# Side-chain changes in an antibody Fv modelled against Niabella acylphosphatase

The target is acylphosphatase from Niabella: MKTKKIVITGKVQGVFFRKSAKEQADIMGILGTAENQSDGSVLIYAAGDEEPLQRFTDWCRKGPANATVTQVEVTDVPETQEYRWFEILG

The starting Fv, numbered sequentially along each chain, is: VH: QVQLQQWGAGLLKPSETLSLTCGVYGESFRYFTVSWVRQPPGKRLEWIGEIYDDGETSYHPSLKSRVTISLDMSKNQFSLNLTSVTAADTAVYFCARFDHTGNTVSAPWGQGTLVTVSS VL: DIQMTQSPSFVSASVGDRVTITCRASQGIFNNLAWYQQKPGKAPKLVIYAADELQSGVPSRFSGSGSGTEFTLTISSLQPEDFATYYCQHYRFLSSFGQGTKLEIK

This is the structural model for those sequences.
């Protein structure tokens, strides 16, 4: 299991990005969090097995239908938290 | 902790607009969603819709054309407007919040408002 | 839309009995399932969230289980104050409630 920090930039707030990400994560078995940032980006911590985690990351590059994703920054991070499911934080 | 109080007119005539307000007290509102739910007398709970902290809304398809849920962050208030009411809209209306931050869930409900649409 | 179907619609049971209520979703909802208790004239009260997590302040005789499409609420030893109607709710997009299960204690 790996954890990625994913920062999504563009028209990504007010378009159900966080809710849609949770639905995708639940389908793919991805744990973690999604949170809107004050700079207009969406921050996701995603934890899972390598192959599902890559599929989830690829989905983030598209986002939901009303989103316009201009950049996705992905960073591997240490597993410092235990997630029980995928949550929307705010 | 977090408390919800609701208010608005409880007696309407057909074709009028139902308008209810829900105030959120005790904590900042920024990390919550608020739902409106109704219960016709003796019937099941019916989800109406929800609003997120950034203004995103989702409505039950059968009500989508008549319903608006709005948010006033400066007052920590949510409102429900349902246009063109009929007797079928007679119900107790609740606002509810579902806080899913971390390990603790807070799910307070308003006290309920009976709305009666006369014939 | 995801339809929620509860069974049974009505339970009559004695103090001390074990009661199980089932909720089925028409599509997979993972663990996005809550159970509520509602007494006459009152707002619903959250009992279980995330399918199996006990809400703070709820007696440990309540438990939830299930994932995907089938979920249960169990009361291990029924008490007089447990008389109520119980609802399940999914909280995915376009949330909905089951039709309710009325629990009467004889």
């Amino acid at each position: 299991m790996k954890t990625k920090k994913i920062v999504i930039t563009g028209k990504v707030q007010g378009v159900f990005f966080r809710k849609s990400a949770k639905e995708q994560a639940d389908i793919m078995g991805i744990l973690g969090t999604a949170e809107n940032q004050s700079d207009g980006s969406v921050l996701i911590y995603a934890a899972g097995d390598e192959e599902p985690l890559q599929r989830f990351t690829d989905w983030c590059r598209k986002g939901p239908a009303n989103a316009t994703v201009t950049q996705v920054e992905v960073t591997d991070v240490p597993e410092t938290q235990e997630y029980r499911w995928f949550e929307i934080l705010g | 902790q977090v408390q919800l109080q609701q208010w608005g007119a409880g007696l309407l005539k057909p074709s009028e607009t139902l308008s209810l307000t829900c105030g959120v007290y005790g904590e900042s509102f920024r990390y919550f969603t608020v739902s409106w739910v109704r219960q016709p007398p003796g019937k099941r709970l019916e989800w109406i819709g929800e609003i997120y902290d950034d203004g995103e809304t989702s409505y039950h398809p059968s009500l989508k054309s008549r319903v608006t849920i709005s948010l006033d962050m400066s007052k920590n208030q949510f409102s429900l407007n349902l246009t063109s009411v009929t007797a079928a809209d007679t119900a107790v209306y609740f606002c509810a919040r579902f806080d899913h931050t971390g390990n603790t869930v807070s799910a307070p409900w308003g006290q309920g408002t009976l709305v009666t649409v006369s014939s | 839309d995801i339809q929620m179907t509860q069974s049974p619609s009505f339970v009559s049971a004695s103090v001390g009995d074990r009661v199980t209520i089932t909720c089925r979703a028409s599509q997979g909802i993972f663990n996005n399932l809550a159970w509520y208790q509602q007494k006459p004239g009152k707002a619903p009260k959250l009992v279980i969230y995330a399918a199996d997590e006990l809400q703070s302040g709820v007696p440990s005789r309540f438990s939830g289980s299930g994932s995907g499409t089938e979920f249960t609420l169990t009361i291990s030893s029924l008490q007089p104050e447990d008389f109520a109607t119980y609802y399940c709710q999914h909280y995915r997009f376009l949330s909905s409630f089951g039709q309710g299960t009325k629990l009467e204690i004889k």

All structures and outcomes here come from computation, and no affinity has been measured.

## 1. VH D53N

VH D53, in CDR-H2, forms a salt bridge with target R18. With asparagine in its place, the mutant ranks far lower than the starting design, which is retained. No reliable binding mode emerges. Since asparagine is close to aspartate in size, the missing negative charge is the likely cause.

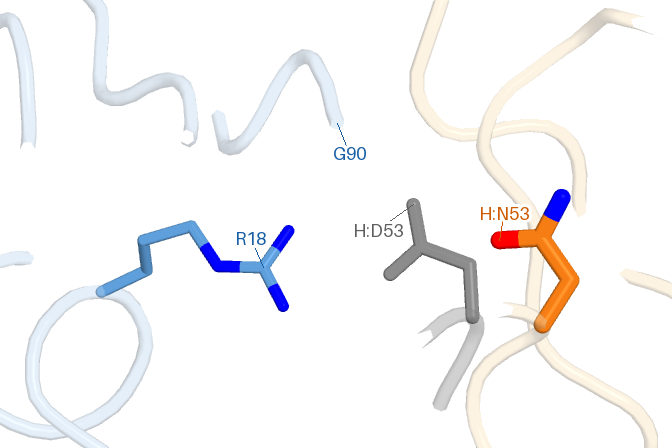
VH D53N laid onto the earlier pose beside target R18 and G90, with the old side chain gray, the new one orange and target residues blue. Dashes in these pictures mark polar contacts in a single prediction; the text goes by what most predictions agree on, which may be fewer bonds.

## 2. VH T57I/S58L

VH T57 and S58 are small polar CDR-H2 residues that only graze target F16. Replacing both is expected to enhance affinity, and this mutant becomes the best design so far. VH I57 remains marginal, but L58 rests against target F16 and K19. Added nonpolar contact from leucine is a plausible reason, although neither change is tested alone.

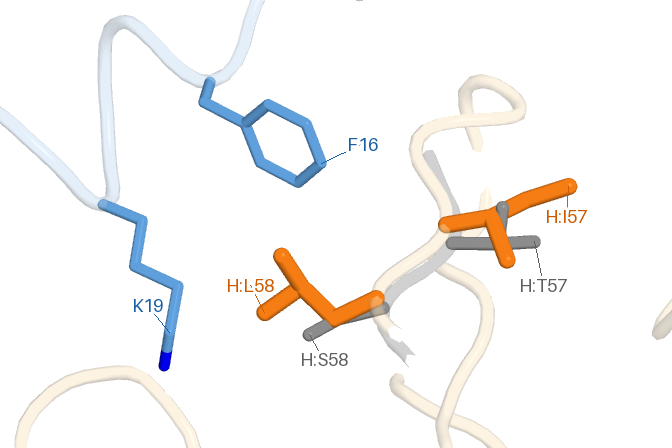
VH T57I/S58L with target F16 and K19.

## 3. VL F93Y

VL F93, in CDR-L3, lies against target F16 and K19, and its backbone hydrogen-bonds to that lysine. Tyrosine brings a large predicted loss and is not kept. The complex cannot be modelled with confidence, but the only addition is a hydroxyl, so the site may lack room or a partner for that group.

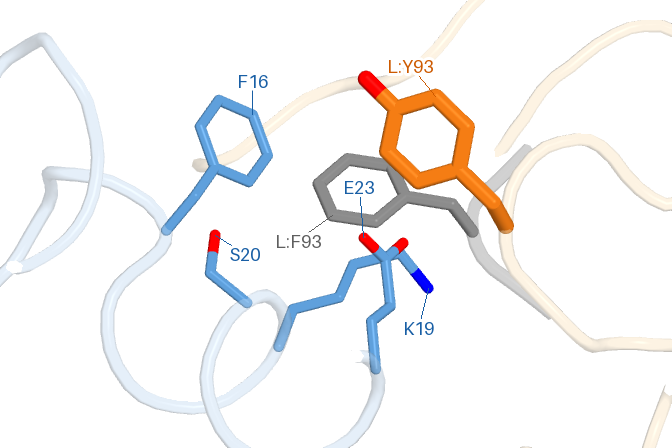
VL F93Y with target F16, K19, S20 and E23.

## 4. VH E50N and VL R92V

In the best design so far, VH E50 lightly contacts target K19, while VL R92 forms a salt bridge with target E23. The mutant ranks lower and is set aside. VH N50 has no persistent contact, VL V92 only brushes target K19 and E23, and VH Y52 loses its hydrogen bond to target K19. A new contact between VL F93 and target S20 apparently cannot offset the weaker charge pairing, though either change could be responsible.

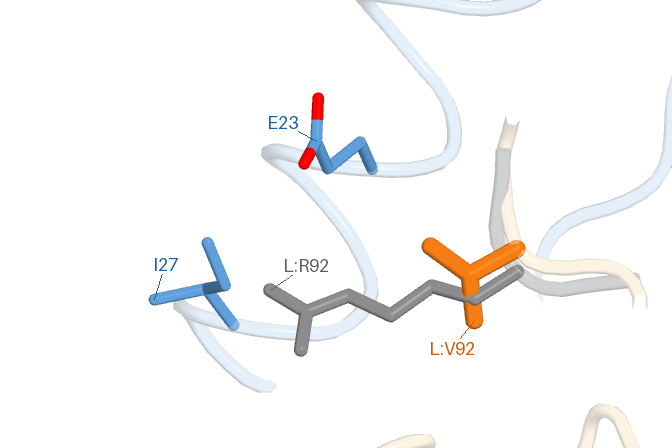
VL R92V with target E23 and I27.

## 5. VH D54T and VL F93D

VH D54 pairs with target R18 and hydrogen-bonds to target N36 and the G14 backbone; VL F93 covers target F16 and K19. Changing both is computed to be highly unfavorable, and neither change is carried forward. Without a dependable pose, the explanation rests on chemistry: threonine removes an acid from a polar network, and aspartate puts charge where a nonpolar ring sat. Their costs cannot be separated.

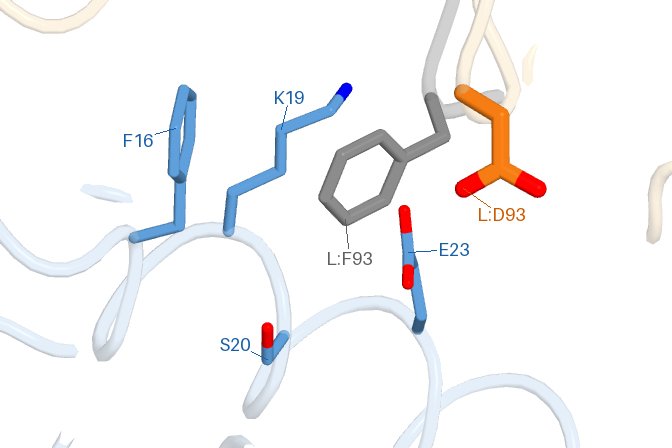
VL F93D with target F16, K19, S20 and E23.

## 6. VH Y52E

VH Y52, in CDR-H2, leans on target F16 and K19 and hydrogen-bonds to the lysine. Glutamate gives a predicted gain and joins I57 and L58 in the VH of the best design so far. It forms salt bridges with both target R18 and K19, suggesting that these adjacent positive charges are better served by a carboxylate than by an aromatic ring.

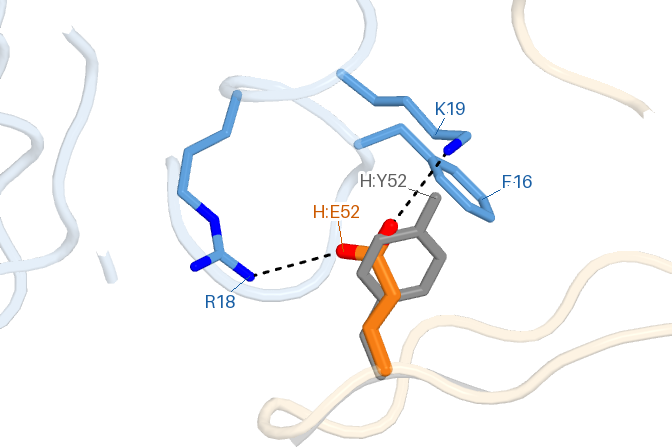
VH Y52E with target F16, R18 and K19.

## 7. VH G102W and VL F30I

VH G102, in CDR-H3, scarcely reaches target E87 and L89, and VL F30, in CDR-L1, sits against target D26 and I27. The mutant ranks far lower and is dropped. VH W102 contacts target T33, Q81, Y83 and L89, VL I30 keeps the old ring's partners, and VL Y49 now meets target W85. These contacts do not explain the result. Tryptophan may be too bulky, or the branched isoleucine may fit poorly.

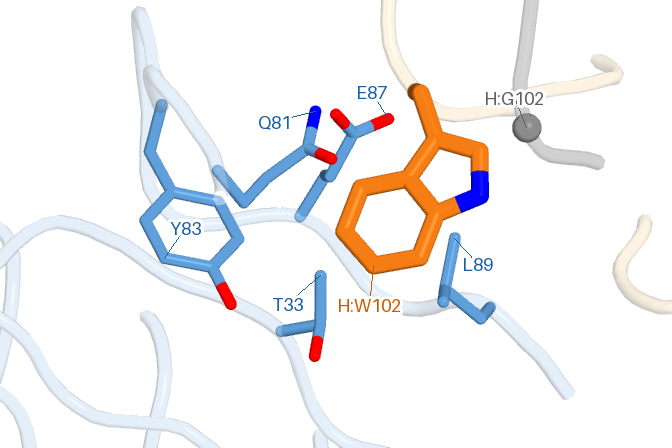
VH G102W with target T33, Q81, Y83, E87 and L89.

## 8. VH D53W/E56F

VH D53 and E56 both form salt bridges with target R18. E56 also lies against target G14 and F16 and hydrogen-bonds to the backbone of V15 and F16. The aromatic pair is expected to reduce affinity and is not adopted.

The Fv shifts, leaving VH W53 just touching target G14 and VH F56 against target V15, F16 and N66. VH Y31 loses contact with target R18, I88 and L89. New contacts, including VH E52 with target F16 and VL N31 with target W85, may partly compensate, which could explain why this mutant fares less badly than VH D53N.

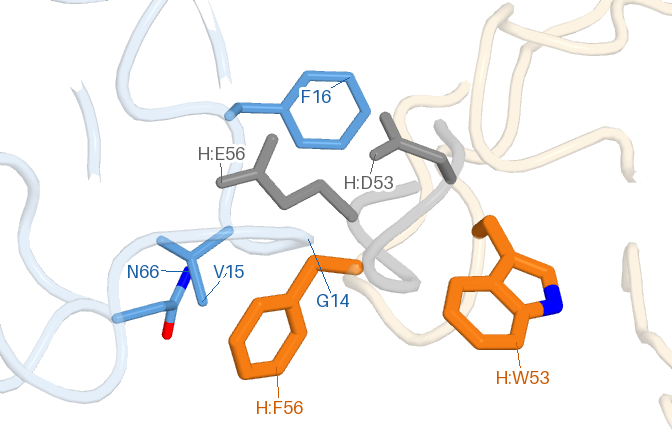
VH D53W/E56F with target G14, V15, F16 and N66, the old binder laid onto the new pose.

## 9. VL F30K

The ring of VL F30 rests on the target helix at D26 and I27. Lysine produces a large predicted loss, so phenylalanine stays. The mutant has no trustworthy pose. Although target D26 offers an opposite charge, this position probably depends more on nonpolar contact with target I27.

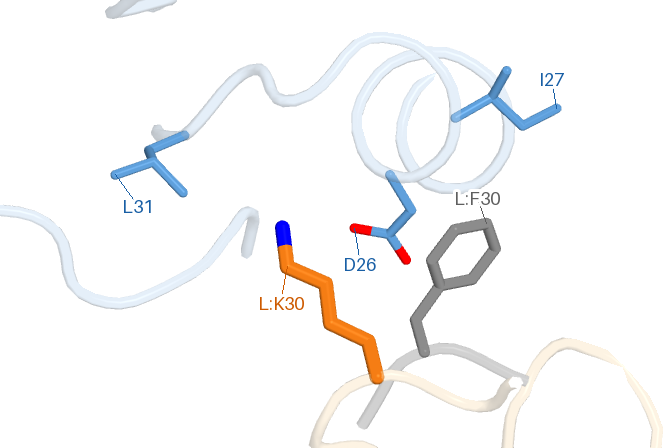
VL F30K with target D26, I27 and L31.

## 10. VL D52Y/R92L

VL D52, in CDR-L2, pairs with target R84, as VL R92 does with target E23. The combined change is computed to be unfavorable and is discarded. VL Y52 only skims target R84 and W85, VL L92 makes no lasting contact, and VH Y31 loses target R18 and I88. The lost salt bridges are the likely cost. As in mutant 4, the effect of removing VL R92 is not isolated.

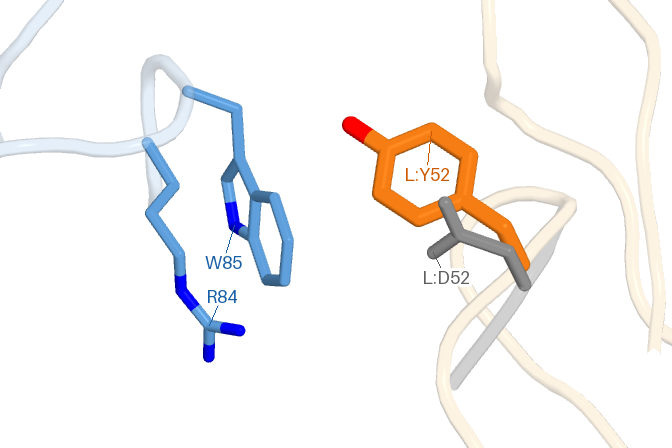
VL D52Y with target R84 and W85.

## 11. VH E56Y

VH E56 engages both target R18 and the backbone of the G14–F16 loop. With tyrosine as the sole change, the mutant ranks far lower, and glutamate is retained. The ring lies along target G14, V15 and F16 without the former hydrogen bonds or salt bridge. VH L58 and VL F93 also lose target K19, and VL D52 loses target R84. A bulky ring here seems to disturb the fit well beyond its own site.

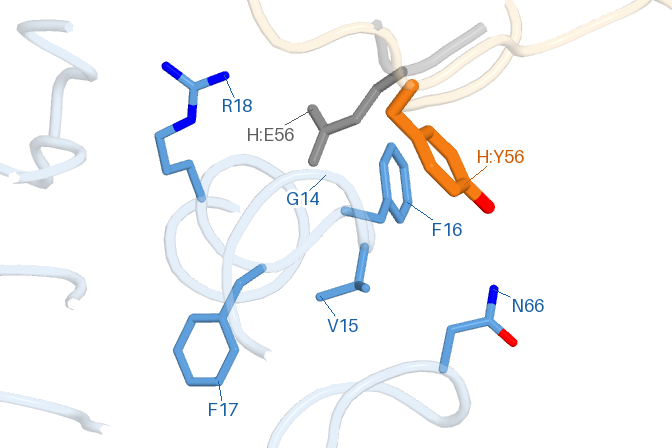
VH E56Y with target G14, V15, F16, F17, R18 and N66.

## 12. VH E56Y and VL F93D

This mutant alters both VH E56, which holds the target loop and R18, and VL F93, which contacts target F16 and K19. It is expected to reduce affinity greatly and is not kept. No credible pose is obtained. VH E56Y is already very costly alone, so the result says little about aspartate at VL 93.

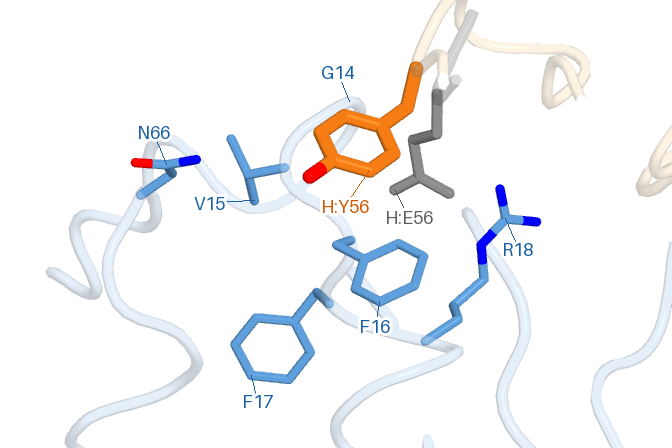
VH E56Y, one of this mutant's changes, with target G14 through R18 and N66.

## 13. VH E52Y and VL F93I

VH E52, which bridges target R18 and K19, reverts to tyrosine, while isoleucine replaces the VL F93 ring beside target F16 and K19. The result is a large predicted loss, leaving the best design so far unchanged.

VH Y52 contacts target F16 and K19 without salt bridges. VL I93 keeps target K19 and makes a backbone hydrogen bond to target E23, but no longer meets F16. Despite small additions elsewhere in CDR-L3, VH L58, VL F30 and VL D52 lose target K19, I27 and R84, respectively. Given mutant 6, the reversion probably accounts for part of the loss.

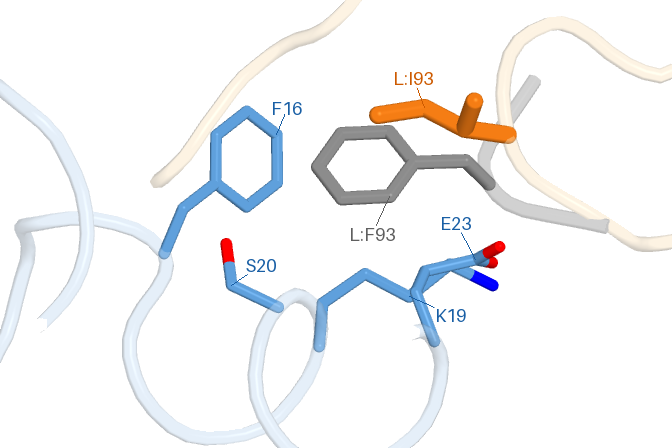
VL F93I with target F16, K19, S20 and E23.

## 14. VH E56A and VL F30L

Alanine removes the VH E56 carboxylate that binds target R18 and the loop backbone, and leucine replaces VL F30 against target D26 and I27. The mutant ranks about level with the best design so far and does not displace it.

In a shifted pose, VH A56 still contacts target G14 and F16, and VL L30 keeps target I27. VH R30 gains a hydrogen bond to the target L89 backbone and VH N103 meets target W85, while VH E52 loses its salt bridge to target K19 and VH Y31 loses target L89 and G90. The acid at VH 56 is thus dispensable in this setting, perhaps because a small residue permits a rearrangement that aromatic rings accommodate less well.

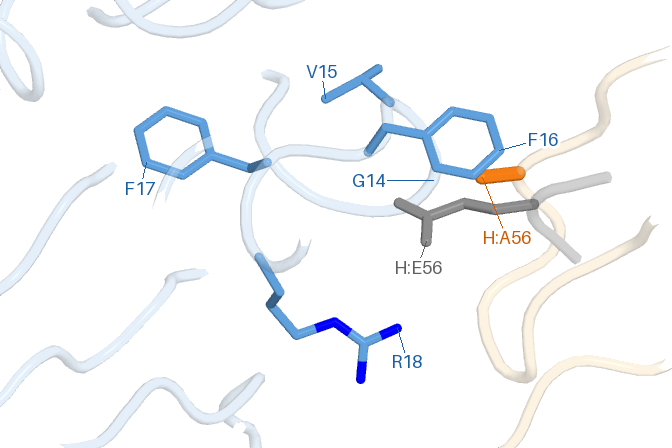
VH E56A with target G14, V15, F16, F17 and R18.

## 15. VH G102L and VL E53V

VH G102 makes only glancing contact with target E87 and L89. VL E53, in CDR-L2, pairs with target R84 and lies against target W85. The changes are computed to be favorable, and both enter the best design so far. VH L102 settles against target L89, while VL V53 keeps target W85 and gives up the salt bridge. Better nonpolar matching is a reasonable inference at either site, and VL D52 still supplies a counter-charge for target R84.

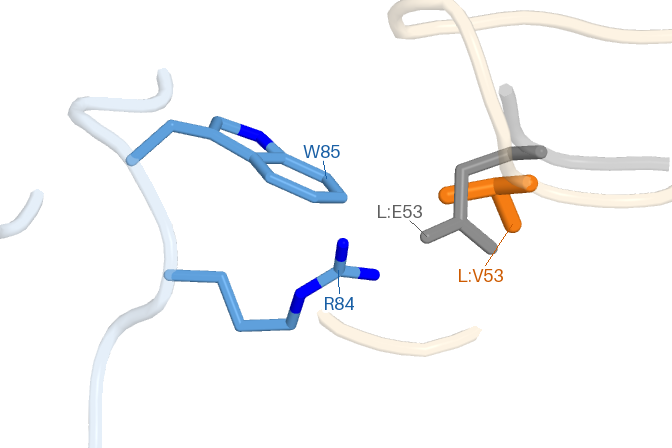
VL E53V with target R84 and W85.

## 16. VH R30G and VL F93Y

VH R30, in CDR-H1, forms a salt bridge with target E35, and VL F93 now rests mainly on target K19. The mutant ranks far lower and is set aside. VH G30 hardly reaches target L89, VH Y31 gains a backbone-to-backbone hydrogen bond with that residue, and VL Y93 still contacts target K19. These contacts do not account for so large a drop, but mutant 3 makes the tyrosine the stronger suspect.

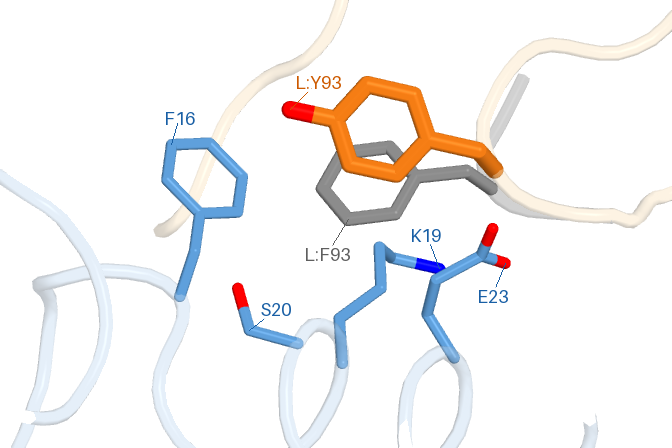
VL F93Y with target F16, K19, S20 and E23.

## 17. VH R30G/V34L

VH R30, the partner of target E35, changes here alongside VH V34, which has no stable target contact. Predicted affinity is essentially unchanged, and the best design so far stands. VH L34 also stays off the target, and VH G30 grazes target L89 and G90. VH Y31 again gains the backbone hydrogen bond to target L89 while losing G90. The salt bridge therefore appears replaceable, which further implicates VL F93Y in mutant 16.

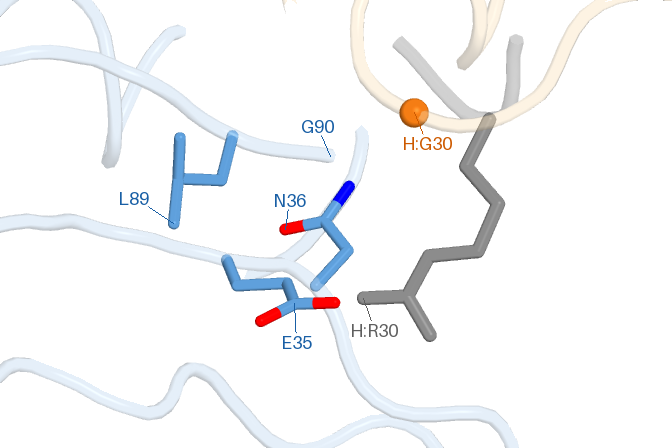
VH R30G with target E35, N36, L89 and G90.

## What the target favors

The best design overall is mutant 15, carrying VH Y52E/T57I/S58L/G102L and VL E53V. It ranks far higher than the start, and its interface is predicted with confidence.

Its sequence is: VH: QVQLQQWGAGLLKPSETLSLTCGVYGESFRYFTVSWVRQPPGKRLEWIGEIEDDGEILYHPSLKSRVTISLDMSKNQFSLNLTSVTAADTAVYFCARFDHTLNTVSAPWGQGTLVTVSS VL: DIQMTQSPSFVSASVGDRVTITCRASQGIFNNLAWYQQKPGKAPKLVIYAADVLQSGVPSRFSGSGSGTEFTLTISSLQPEDFATYYCQHYRFLSSFGQGTKLEIK

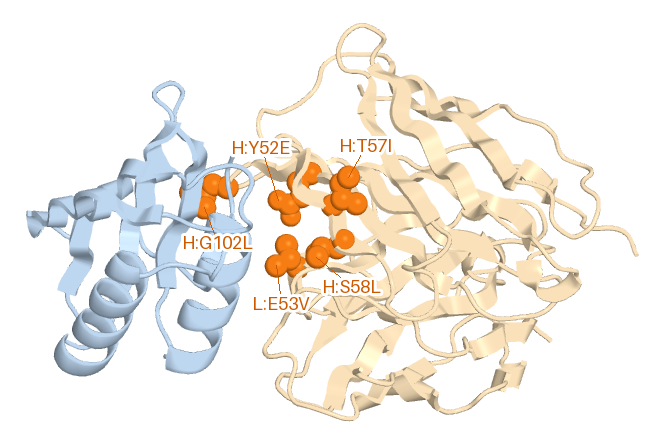
The final complex, with the target pale blue, the binder pale orange and side chains that differ from the start as orange spheres.

The predictions favor an acidic CDR-H2 around target R18 and K19. VH E50, E52, D53, D54 and E56 all form salt bridges there, and single changes most clearly support the acids at 52 and 53. VH 56 accepts alanine in one combination, but fares poorly with aromatic rings.

Around this charged center, the predictions favor nonpolar side chains: leucine at VH 58 against target F16 and K19, leucine at VH 102 against target L89, and valine at VL 53 against target W85, although each arrives with a companion change. VL 93 does best as phenylalanine, and VL 30 suits phenylalanine or possibly leucine beside target I27. VL D52 and R92 appear worth keeping opposite target R84 and E23, whereas the salt bridges of VH R30 and VL E53 seem expendable. VH Y31 and H100 and VL N32 and A50 also contact the target, but remain untested.

The predictions argue against neutralizing VH D53, placing lysine at VL 30, or adding even a hydroxyl to VL F93. Tryptophan at VH 102 is also suspect, since its wider reach across the target accompanies a much lower rank.